Client: The target is a methylated-DNA--protein-cysteine methyltransferase, a DNA repair protein from Xanthomonadales. The site spans helices and neighboring loops, and the binder is a nanobody.

Target: MLTRNMKSTPTTPEQRILAAIRAVPRGQVAGYGAIARRAGLPGRARLVARILGQNEDPGLPWHRILRSDGRIAFPPESAEFAEQCRRLRADGVEPRNGRVRMPEDEGTLDAALWAPR

Starting nanobody: QVQLVESGGGLVQPGGSLRLSCAASGFMVFLSDMNWVRQPPGKGLEWVSAIYGIDGTTYYADSVEGRFTIIRDNDKKMVYLQMTSLKTEDTAVYYCARVKGDSPGNDVSTITPEGQGTQVTVSS

Consultant: The structures and binding effects here are computed, not measured, and may be mistaken. Numbering runs sequentially along each chain, with no antibody scheme. Each step edits the baseline, meaning the best nanobody so far.

Client: How does L31V/P104N fare?

Consultant: It is a predicted loss, so the start remains the baseline. The edits shorten a hydrophobic side chain and replace a rigid proline, but neither design docks reliably, leaving no contacts to explain the result.

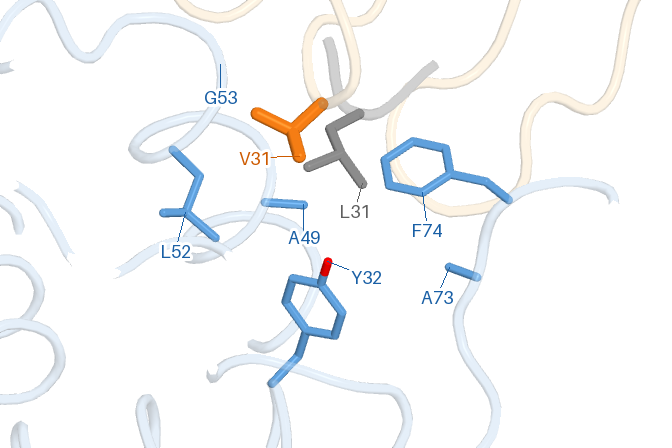
L31V near target Y32, L52 and F74, with the old side chain gray, the new one orange and target residues blue. These views use one predicted model apiece and draw its polar contacts as dashes; the discussion ignores those that don't recur across predictions.

Client: What about I54L?

Consultant: The calculation strongly favors it, and it becomes the baseline. The nanobody now has a well-defined placement, with its L54 against target Y32, R46 and A49 and a backbone hydrogen bond to target R67. Leucine branches farther from the backbone than isoleucine does, which may suit this surface better.

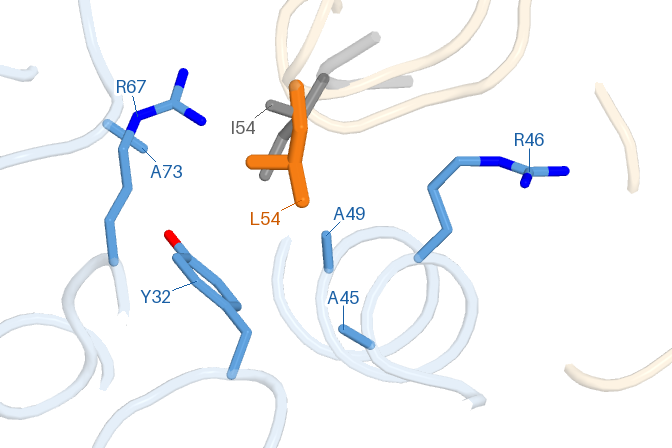
I54L beside target Y32, R46, A49 and R67.

Client: And Y52Q/D102V?

Consultant: A large predicted loss. Binder Q52 keeps tyrosine's contact with target R46 and adds a hydrogen bond, but binder D33 loses its salt bridge to that arginine. Binder V102 reaches target L47 while giving up aspartate's hydrogen bond to the backbone of target E14. Either edit could contribute.

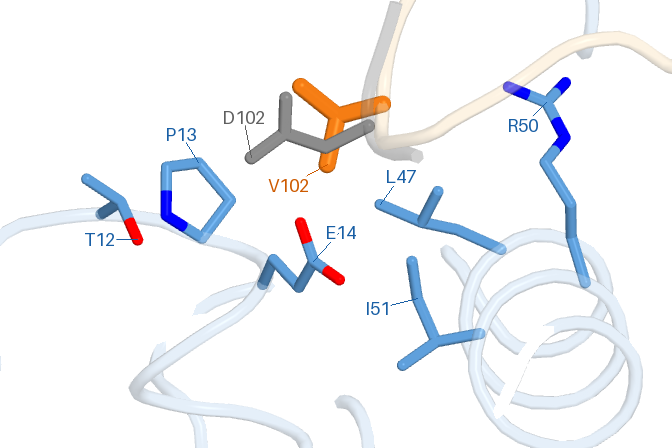
D102V near target P13, E14 and L47.

Client: What does D102T do?

Consultant: It is disfavored by the calculation. Threonine removes a negative charge close to target E14 and touches target L47, but loses the backbone hydrogen bond and contact with target P13. Aspartate often pairs with exposed backbone amides near the start of a helix, which may outweigh the repulsion here.

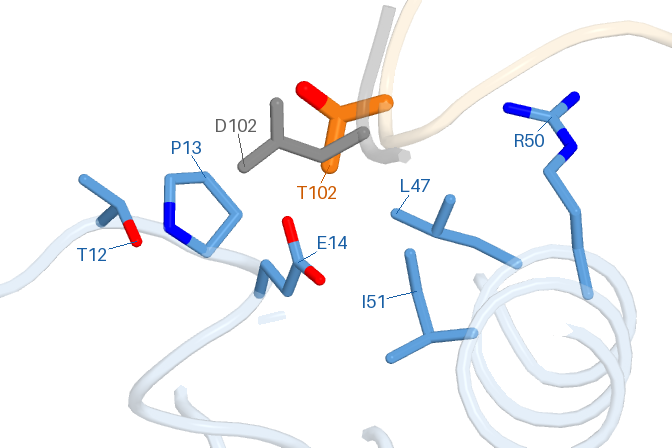
D102T beside target P13, E14 and L47.

Client: How about F27S/L54K?

Consultant: This step is strongly disfavored, and the placement becomes uncertain. In the baseline, binder F27 rests on target Q54, and binder L54 lies against target R46. Serine offers less packing surface, and lysine would bring positive charge near target arginines, but their effects cannot be separated.

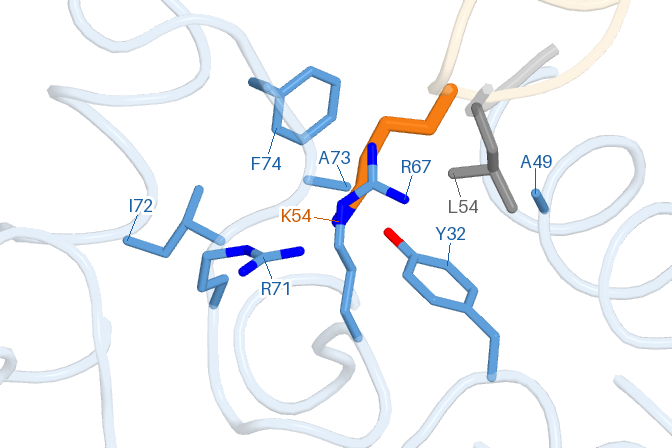
L54K, laid onto the baseline's pose, near target Y32, A49 and R67.

Client: What happens with F30S/G101L?

Consultant: The predicted loss is large, again without dependable docking. Binder F30 normally covers target A73, F74 and P75, while the backbone of binder G101 hydrogen-bonds to target R50 and Q54. Removing the ring, crowding that close backbone approach, or both could be responsible.

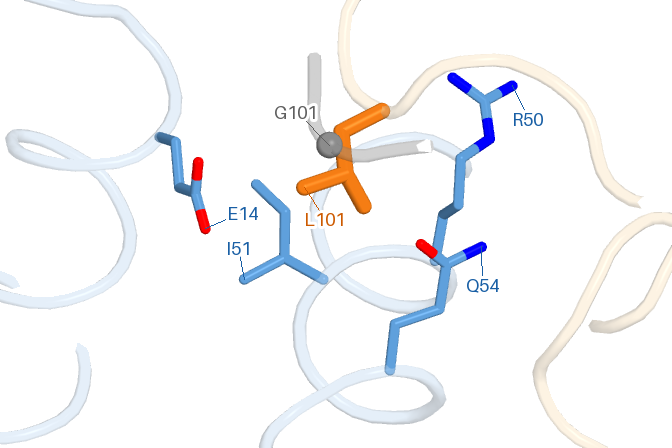
G101L near target R50, I51 and Q54.

Client: And V29F?

Consultant: The calculation strongly disfavors it. Neither side chain holds a steady target contact, so the effect looks indirect. Binder M28 loses its backbone hydrogen bond to target G53, binder N74 leaves target P75, and the salt bridge to target R46 passes from binder D33 to D55. New packing of binder L31 against target Y32 and L52 apparently does not compensate.

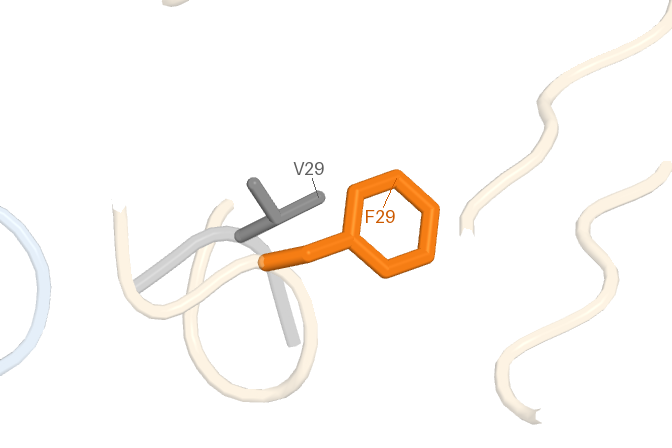
V29F, with no target residue near enough to be drawn.

Client: What does F30A give?

Consultant: A large predicted loss. Alanine only grazes target A73, F74 and P75, where the ring makes full contact. That missing surface probably costs more than is recovered by binder L31 reaching target Y32 and binder D102 reaching target L47.

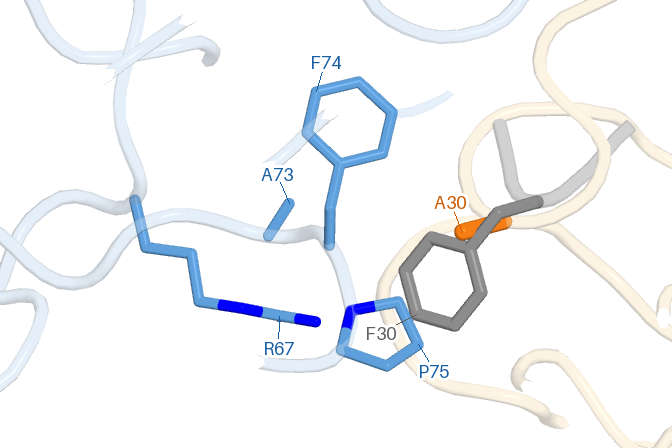
F30A beside target A73, F74 and P75.

Client: Suppose the step is F30A/D102T?

Consultant: That is strongly disfavored. Binder A30 retains only target F74 from the ring's contacts. Binder T102 sits against target P13, E14 and L47 without aspartate's hydrogen bond. Each edit is a predicted loss alone, so both plausibly contribute.

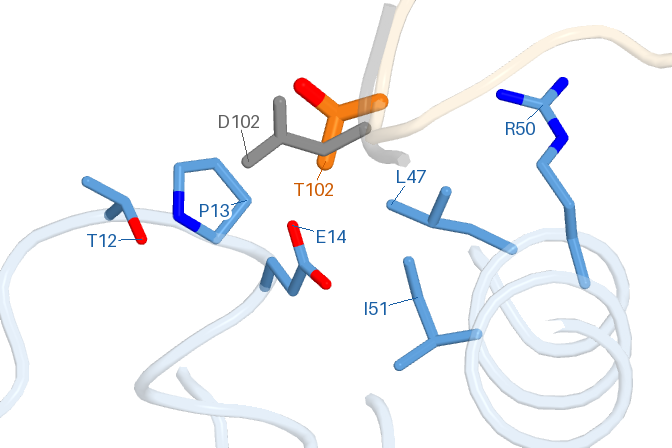
D102T near target P13, E14 and L47.

Client: How does M28E/D33Q compare?

Consultant: It brings a large predicted loss, with no trustworthy placement. In the baseline, binder M28 nestles against target G53, W62 and F74, a largely aromatic patch that probably suits glutamate poorly. D33Q also removes the charge that pairs with target R46. Neither edit is isolated.

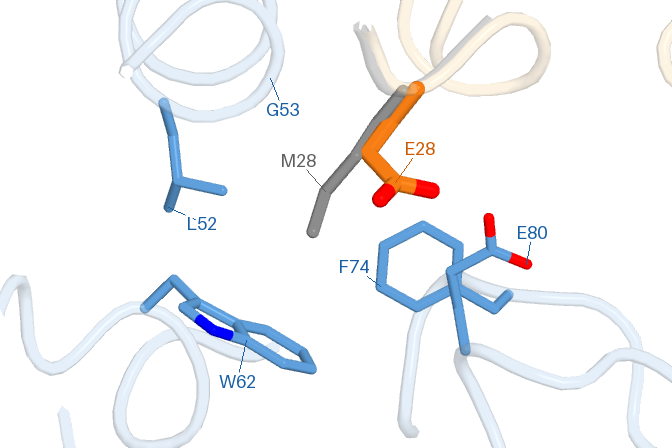
M28E, laid onto the baseline's pose, near target G53, W62 and F74.

Client: What about F27G?

Consultant: It is strongly disfavored, and docking is again unresolved. Glycine removes the ring that meets target Q54 and makes the backbone more flexible. Together with the step containing F27S, this suggests that the phenylalanine supports the contact, the loop's shape, or both.

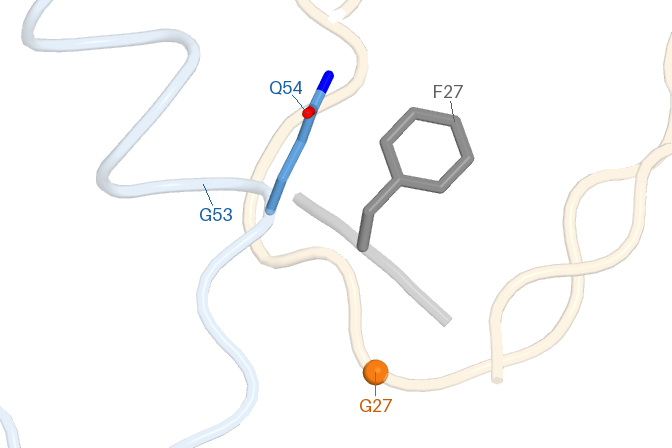
F27G, laid onto the baseline's pose, beside target G53 and Q54.

Client: And D102V by itself?

Consultant: A predicted loss. Valine touches target L47 but gives up target P13 and E14, including the hydrogen bond. As with threonine, removing the charge seems not to repay that bond. Y52Q/D102V falls further, suggesting that Y52Q adds a cost in that pair.

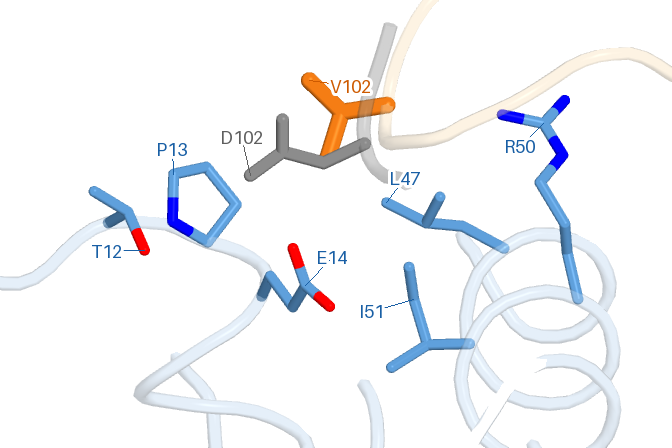
D102V beside target P13, E14 and L47.

Client: What comes of V29F/F30A?

Consultant: It is a predicted gain, and both edits join I54L in the baseline. Binder F29 just brushes target E80, while binder A30 contacts target F74. Binder L31 gains target Y32 and L52. Binder D33 meets target R50 and loses its salt bridge to target R46, and binder M28 loses its backbone hydrogen bond.

Each edit alone is strongly disfavored, so their effects depend on each other. Perhaps the loop settles best with one ring across these two positions, though the contacts do not fully explain the reversal.

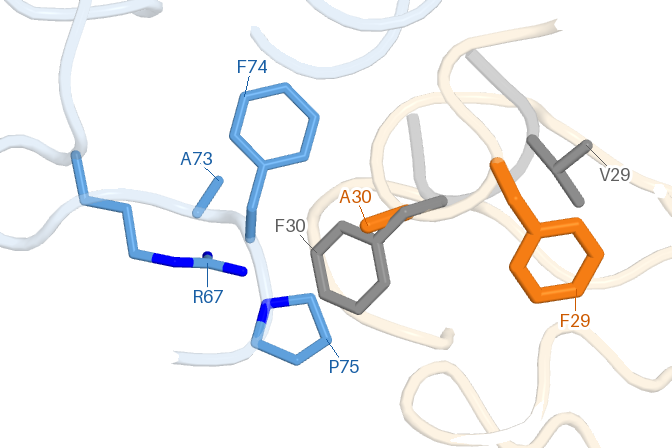
V29F/F30A with target R67, A73, F74 and P75.

Client: How does S103G/G105I fare?

Consultant: The calculation favors it, so both edits carry forward. Binder position 103 keeps its backbone hydrogen bond to target R50, binder position 105 still only skims that residue, and binder Y59 loses a hydrogen bond to target R46. These contacts do not explain the gain. Loop shape may matter, but neither edit can take the credit alone.

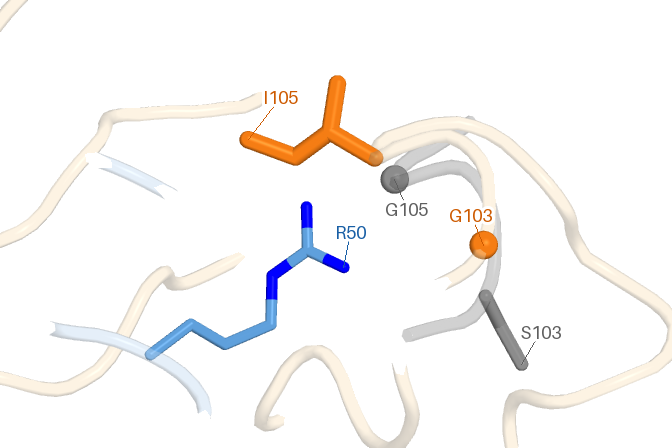
S103G/G105I near target R50.

Client: And S32P/G103L?

Consultant: The result is a large predicted loss. Binder P32 presses on target G53, which serine only brushes, while binder M28 loses its contact there. Binder L103 keeps the backbone bond to target R50, and binder T57 gains packing against target R46. Proline's rigidity or the loss of glycine's flexibility might strain the loops, though the cause is unclear.

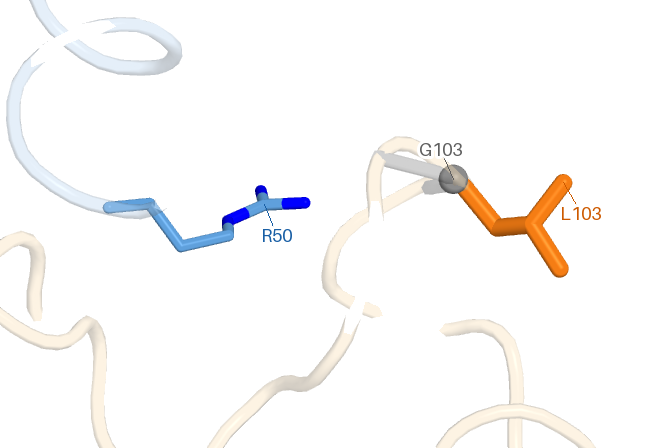
G103L beside target R50.

Client: Which design ranks highest overall?

Consultant: The one carrying V29F/F30A/I54L/S103G/G105I, a large predicted gain over the start, with a confidently modelled interface.

Its sequence: QVQLVESGGGLVQPGGSLRLSCAASGFMFALSDMNWVRQPPGKGLEWVSAIYGLDGTTYYADSVEGRFTIIRDNDKKMVYLQMTSLKTEDTAVYYCARVKGDGPINDVSTITPEGQGTQVTVSS

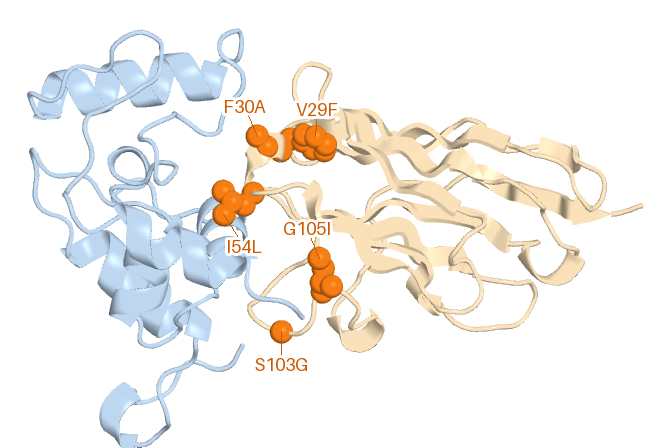
The whole final complex, with the target pale blue, the binder pale orange and side chains that differ from the start as orange spheres.

Client: What does this target want from a binder?

Consultant: The predictions favor hydrophobic packing with polar contacts alongside. Leucine at binder 54 fits target Y32, A45, R46 and A49. Binder M28 and L31 cover the patch around target L52, W62 and F74. The calculation also prefers keeping binder F27, and taking F29 and A30 together.

Target R46 is met by binder Y52, D55 and T57. Target R50 takes a salt bridge from binder D33 and backbone hydrogen bonds from binder G101 and G103, while binder K77 pairs with target E80. At binder 102, aspartate is favored over threonine or valine, probably for its bond to the backbone of target E14.

The predictions argue against removing the ring at binder 27, or making V29F or F30A alone. Charge at binder 28 or 54, proline at 32, and leucine at 101 or 103 also look risky, though that evidence comes only from paired edits.